# Substitutions in a minibinder against the Halomicrobium DUF7344 domain-containing protein

The target was the DUF7344 domain-containing protein from Halomicrobium.

Target sequence: MDNNAGDGTPPLGHLDSGTDATGDLPDLDRLFDVFASTVRRQTLCYLFDEPRTTVETLATLLAGQRSTADGPVDPTERDRVAIELRHVHLPELAEATLIEYDSATGDVRLREFPDPVRDLLRFTRRYERATEDGS

Starting binder sequence: NKIEELKKRIEDALDEMEDTLIELNKEGLAVLEAMALIIAAILLKWKVYKKAEKDPEGAEEILEEVAEALEELAEAFKEVKKELKKAQ

Structure prediction before any mutation:
Amino acid sequence: MDNNAGDGTPPLGHLDSGTDATGDLPDLDRLFDVFASTVRRQTLCYLFDEPRTTVETLATLLAGQRSTADGPVDPTERDRVAIELRHVHLPELAEATLIEYDSATGDVRLREFPDPVRDLLRFTRRYERATEDGS
Amino acid sequence: NKIEELKKRIEDALDEMEDTLIELNKEGLAVLEAMALIIAAILLKWKVYKKAEKDPEGAEEILEEVAEALEELAEAFKEVKKELKKAQ
């Protein structure tokens, strides 16, 4: 039985969640949780340009972005970020259906999504770039 | 045509909201609630586009209503920006 919950235009600031199982828009509450984390936003920004990566690559990149020094990435910080990615951030992104994450191999891949997800990722990239250039 | 014009108004209003938030972020006035509203507006746009495709006869009306709402929200973003920059 197909359940169409099209009960009209949702109000601004609160989107209709989970109207059916046909691969529609991500749940708004889940998206807010995703975007509340700098690490998750930076991960999505990287995946926008490089849709396939690994936990190790992400950890190195993100640890380097937190450093103000030009030098080798601090191995302790990289390892800490890797732990956070494996146990917190990548599972959250996978649960939000934005990525596929293989915890056994460390492989990470951005899912192919319809235009709404692409627009969200484009916005996220613009937002993160402003953080790099801002005050 | 009219449908394309209304979609452009919606997308322009979203662009204005995004530009406003990005400008605030550059000045250290990041507002998480505004980010949440932009995410909601992006999802609303695509929901309304899907509804307009399902009901072509009603498409102009619903797109116009959403365009007007988002344009008002974009103006509100600009006013909040003004007030936040005054308090700096």

All structures and binding outcomes described here were predicted by computation, not measured.

## I39K

The first variant put lysine in place of Ile39, a residue of binder helix 2 that lay against the target's Phe32, Phe35 and Leu120. Predicted affinity fell. No reliable bound arrangement emerged, probably because burying a charge among these hydrophobic side chains is costly.

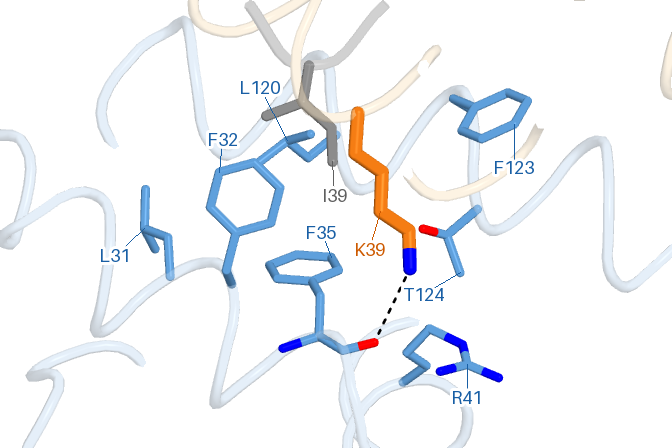
I39K, with the old side chain in gray, the new one in orange and target residues, including Phe32, Phe35 and Leu120, in blue. These views use one predicted model apiece and draw its polar contacts as dashes; only those that persist from model to model count as bonds in the text.

## D19Y

Asp19, on binder helix 1, formed a salt bridge with target Arg126 and was changed to tyrosine. The variant ranked lower than the parent sequence. The binder could not be placed with confidence, so no contacts explained the result, though a bulky ring may have suited this polar site poorly.

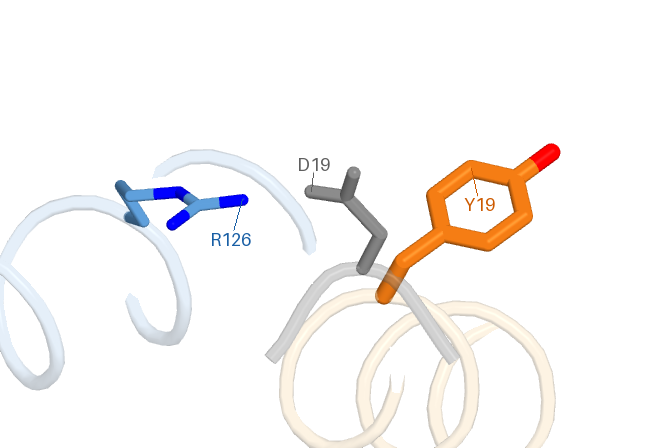
D19Y beside target Arg126.

## A36V/L44Q/K45M/I62M

Before these substitutions, binder Ala36 touched target Phe32, binder Leu44 touched target Leu15, and binder Lys45 paired with target Asp119. Ile62, on binder helix 3, had no consistent partner. The combination underperformed in silico, and its position on the target was uncertain. Losing a charge pair and a hydrophobic contact could have mattered, but no single substitution could be blamed.

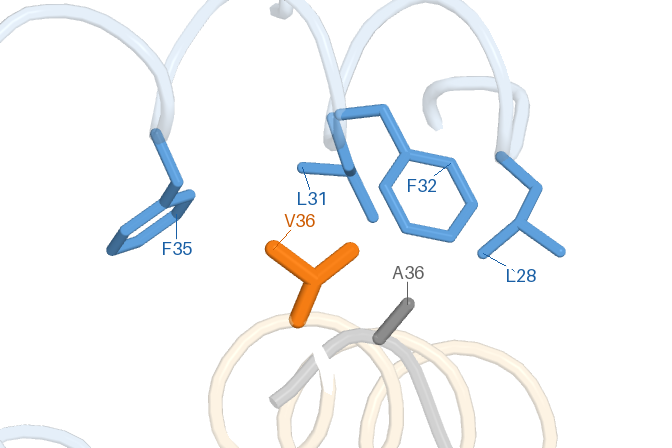
A36V with target Leu28, Leu31, Phe32 and Phe35.

## I62Q

Binder Ile62, which made no lasting contact with the target, became glutamine. Predicted binding was essentially unchanged, and the parent sequence was retained. Gln62 likewise found no partner, although the binder shifted, bringing its Ile22 against target Phe123 and its Ile39 against target Leu28.

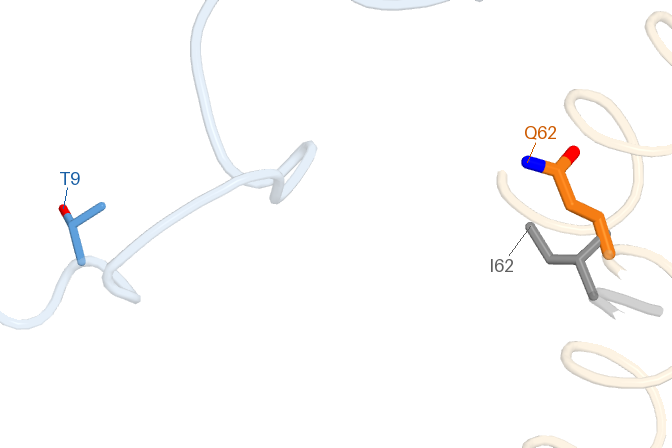
I62Q with target Thr9.

## I39M

Methionine replaced binder Ile39 at its contact with target Phe32, Phe35 and Leu120. Predicted affinity rose, and this variant became the parent sequence. In a shifted pose, Met39 met target Phe35, Leu120 and Phe123. Binder Glu18 gained a salt bridge to target Arg122, while binder Ile42 and Leu43 reached target Phe123 and Leu120, respectively. A flexible, unbranched hydrophobic chain may have let the helix settle more comfortably.

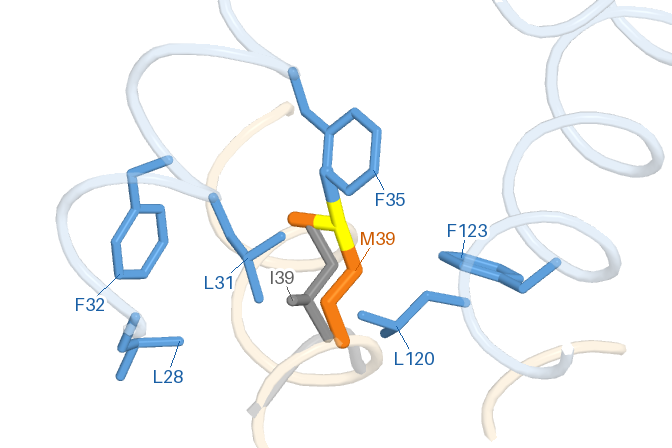
I39M among target residues including Phe32, Phe35, Leu120 and Phe123.

## A40G

Ala40, on binder helix 2, rested against target Leu28 and was reduced to glycine. The variant ranked about level with the parent sequence and was not kept. Gly40 only grazed that leucine, suggesting that the methyl group had contributed little.

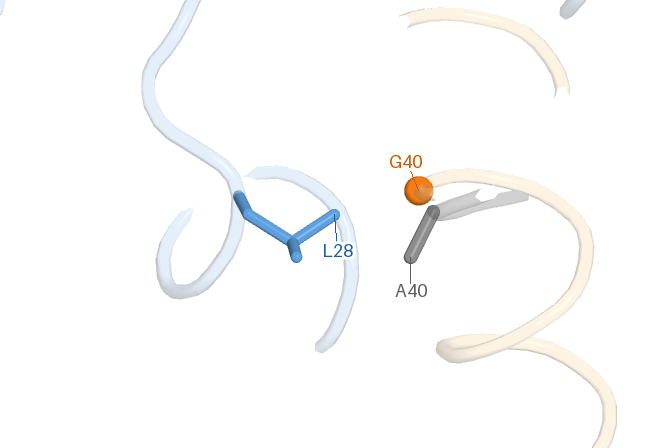
A40G next to target Leu28.

## K26Q

Glutamine was substituted for Lys26, which leaned on target Ala130 from binder helix 1. Predicted affinity held steady, and the parent sequence kept its lysine. Gln26 made only faint contact with the alanine, so this side-chain packing was probably dispensable.

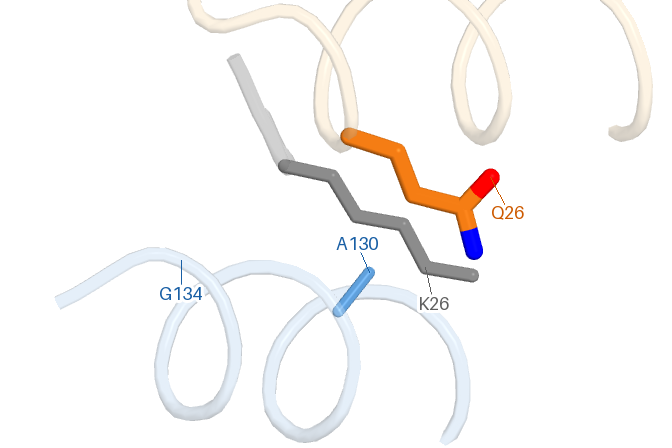
K26Q with target Ala130 and Gly134.

## A36F

Ala36, on binder helix 2 and in contact with target Phe32, was enlarged to phenylalanine. This variant outperformed the parent sequence in silico and replaced it. The ring lay against the target's Phe35 and Ala36, plausibly covering hydrophobic surface beyond the reach of a methyl group.

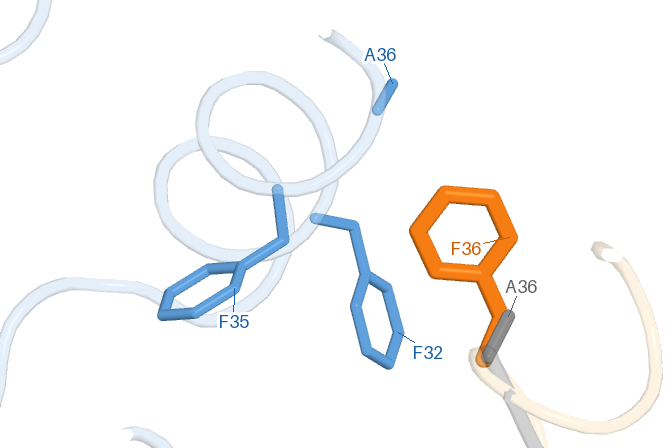
A36F with target Phe32, Phe35 and Ala36, the old binder superimposed on the new pose.

## D19F

Binder Asp19, the salt-bridge partner of target Arg126, was exchanged for phenylalanine. Predicted binding was weaker. Phe19 made no persistent contact, and packing was also lost between binder Ile22 and target Tyr127, and between binder Lys26 and target Ala130. As with tyrosine, a large ring seemed unsuitable here, perhaps because it disturbed the seating of helix 1.

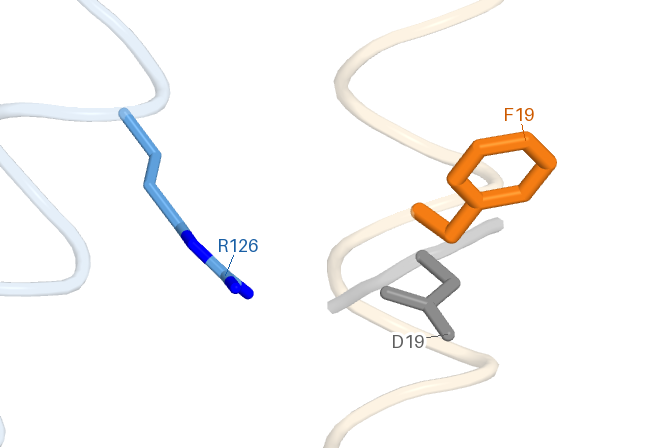
D19F with target Arg126.

## N25R

Arginine replaced Asn25 on binder helix 1. The asparagine had touched target Tyr127, Ala130 and Thr131, hydrogen bonding to the Tyr127 backbone and to Thr131. Predicted affinity increased, and the substitution was carried forward. Arg25 kept the packing and the backbone bond, and traded the Thr131 bond for a further hydrogen bond to target Tyr127 and a salt bridge with target Glu128. Its length and positive charge probably suited this end of the target helix.

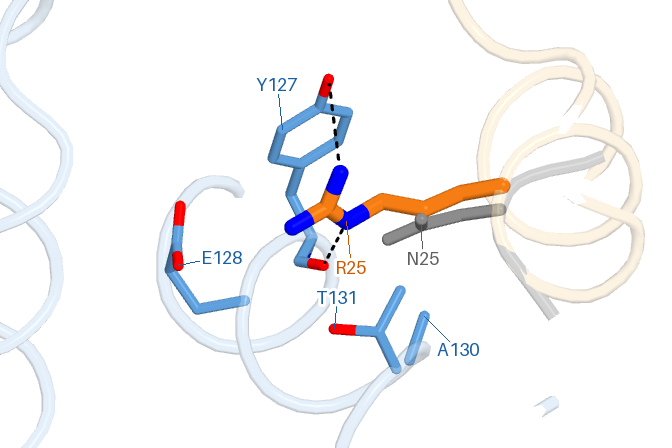
N25R with target Tyr127, Glu128, Ala130 and Thr131.

## M35W

Met35, on binder helix 2, sat against target Arg41, Phe123 and Tyr127 and was changed to tryptophan. The variant ranked lower. Trp35 retained those neighbors and added target Phe35 and Thr124, but binder Leu21 lost contact with target Phe123. The indole may have been too large to fit without disrupting nearby packing.

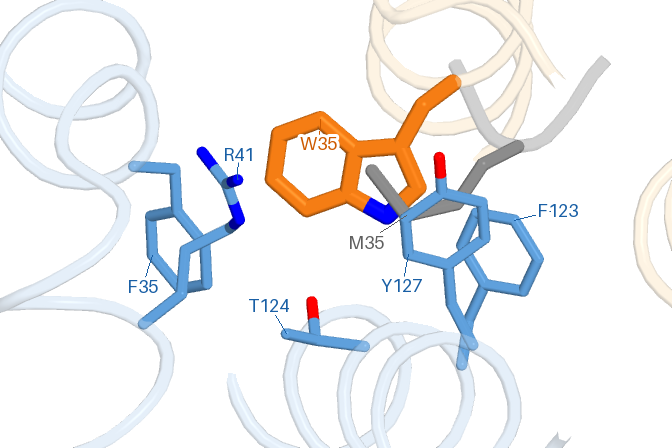
M35W amid target Phe35, Arg41, Phe123, Thr124 and Tyr127.

## L32A/I42Y/L43F/K47Q

These substitutions all lay on binder helix 2. Leu32 had brushed target Ala36, Arg41 and Tyr127; Ile42 had packed against target Asp119, Leu120 and Phe123; Leu43 had touched target Leu120; and Lys47 had no regular partner. Predicted affinity fell sharply.

The binder moved, with its Tyr42 missing target Phe123 and its Phe43 now meeting target Leu25, Leu28 and Leu31. Its Ala32 and Gln47 made no stable contacts. Binder Phe36 lost target Phe35, and binder Trp46 lost both its contact with target Asp115 and its hydrogen bond to target Asp119. The adjacent new rings may have displaced the helix, although the substitutions were not tested separately.

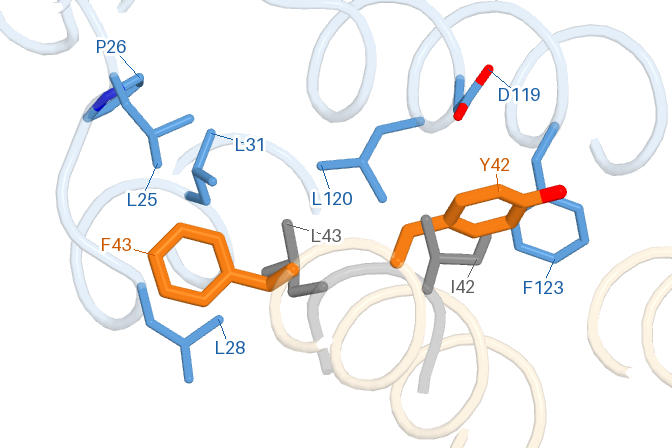
I42Y/L43F with target residues including Leu25, Leu28, Leu31, Asp119, Leu120 and Phe123.

## D19S

Serine took the place of binder Asp19, which paired with target Arg126. Predicted binding stayed much the same, and aspartate remained in the parent sequence. Ser19 scarcely reached the arginine. This suggested that the aromatic substitutions here had suffered more from their bulk or hydrophobicity than from losing the salt bridge.

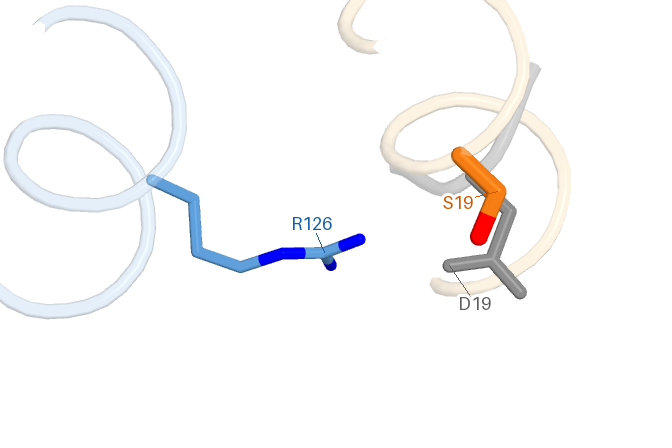
D19S near target Arg126.

## F36V

Binder Phe36, which by now covered the target's Phe32, Phe35 and Ala36, became valine. The variant underperformed in silico. Val36 reached only target Phe32. Binder Ala40, Leu43 and Lys50 picked up target Phe32, Leu31 and Thr22, respectively, but these contacts apparently could not replace the broad face of the ring.

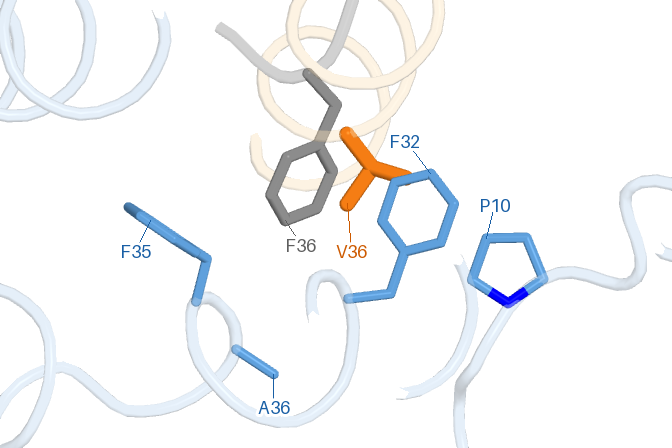
F36V with target Pro10, Phe32, Phe35 and Ala36.

## M35F

Phenylalanine replaced binder Met35 against target Arg41, Phe123 and Tyr127. Predicted binding was stronger, making this the new parent sequence. The ring kept those contacts and extended to the target's Phe35 and Thr124. Tryptophan had reached the same residues, but the smaller ring did so without separating binder Leu21 from target Phe123, which pointed to a better match in size.

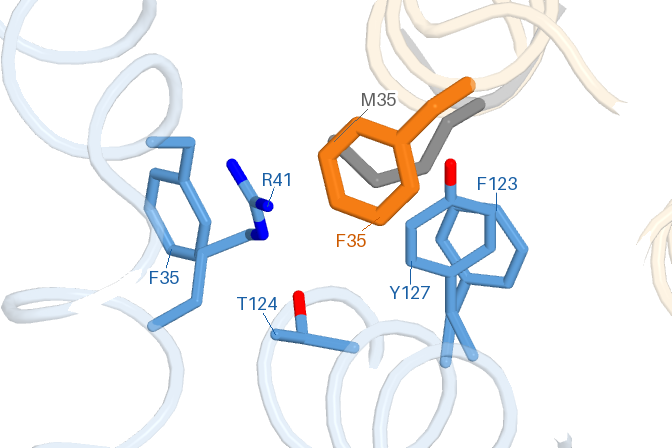
M35F amid target Phe35, Arg41, Phe123, Thr124 and Tyr127.

## M39V

Binder Met39, then touching target Leu31, Phe32, Phe35 and Leu120, was shortened to valine. Predicted affinity decreased. Val39 contacted target Phe32, Leu120 and Phe123, while binder Leu43 gained target Leu28 and Leu31. Like isoleucine, valine branches close to the backbone, and it probably lacked methionine's ability to extend into this patch.

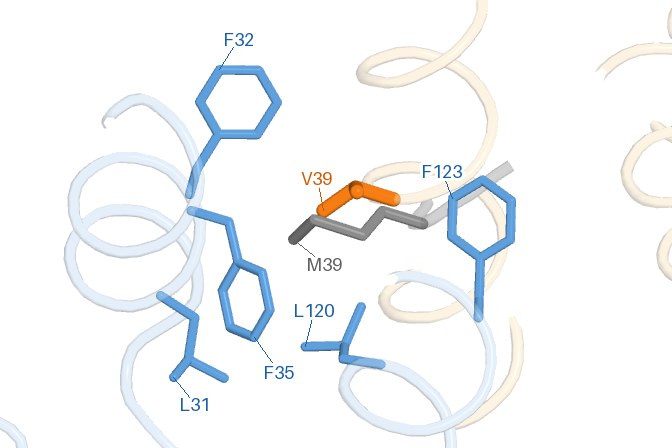
M39V among target Leu31, Phe32, Phe35, Leu120 and Phe123.

## R25K/A34M/K50E/K85E

Of the binder residues substituted here, only Arg25 had consistently engaged the target, through hydrogen bonds to Tyr127, a salt bridge with Glu128 and packing against Tyr127, Ala130 and Thr131. Ala34 and Lys50 lay on binder helix 2, and Lys85 on helix 3. The variant ranked higher, and all four substitutions were kept.

Lys25 lacked the salt bridge but hydrogen bonded to the backbone of target Tyr127, Glu128 and Ala130. Binder Glu50 skimmed target Thr22, while Met34 and Glu85 had no steady partners. Binder Ile22 and Ala30 gained packing against target Ala130 and Tyr127, respectively, and the backbones of binder Lys26 and target Asp133 formed a hydrogen bond. Lys25 may have capped exposed carbonyls at the end of the target helix, but its effect was not isolated.

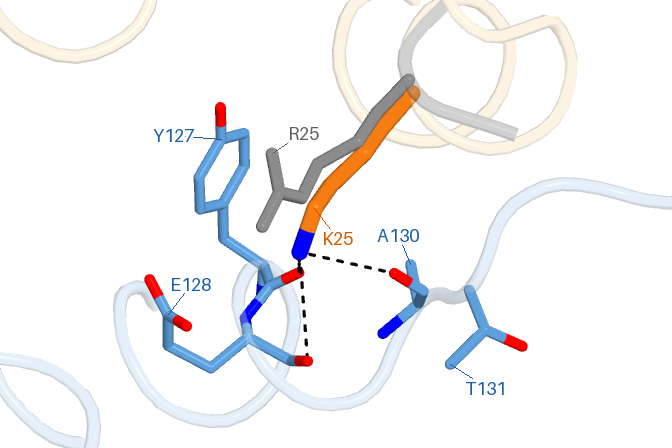
R25K with target Tyr127, Glu128, Ala130 and Thr131.

## N25K/A34M/M35F/A36F/I39M/K50E/K85E

With these changes from the starting sequence, the last variant was the best overall. It ranked far higher than the start, and its interface was predicted with confidence.

Final binder sequence: NKIEELKKRIEDALDEMEDTLIELKKEGLAVLEMFFLIMAAILLKWKVYEKAEKDPEGAEEILEEVAEALEELAEAFKEVKKELEKAQ

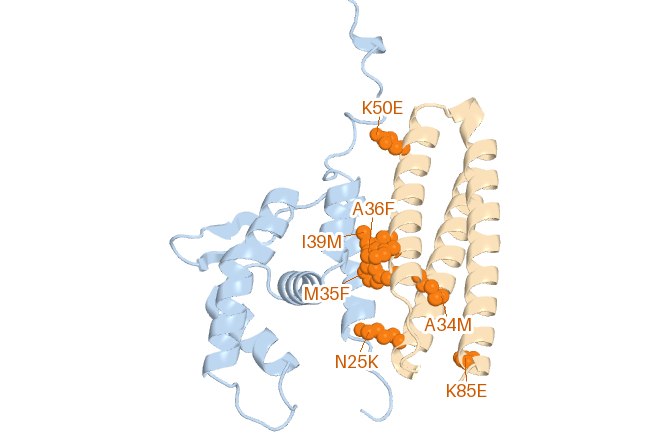
The final complex, with the target in pale blue, the binder in pale orange and side chains that differ from the start as orange spheres.

## What the predictions favored

The predictions favored a closely fitted hydrophobic face on binder helix 2, set against target Phe32, Phe35, Leu120, Phe123 and Tyr127. Among the residues tried, phenylalanine did best at binder positions 35 and 36, and flexible methionine at 39. The binder's aliphatic Ile38, Ile42 and Leu43 completed this face, while its Lys45 and Trp46 made polar contacts with target Asp119, although none of these was varied alone.

On binder helix 1, the predictions favored a long, positively charged hydrogen-bond donor at position 25, facing target Tyr127 and Glu128. Binder Leu21 and Ile22 supplied packing around target Tyr127, and binder Glu18 paired with target Arg122 and Arg126. Small polar residues suited position 19, and positions 26, 40 and 62 tolerated the individual substitutions tried.

The predictions disfavored lysine or valine at binder position 39, small side chains at 36, tryptophan at 35 and aromatic rings at 19. They also disfavored the combination that removed Leu44 and Lys45 and, strongly, the one that placed rings at 42 and 43.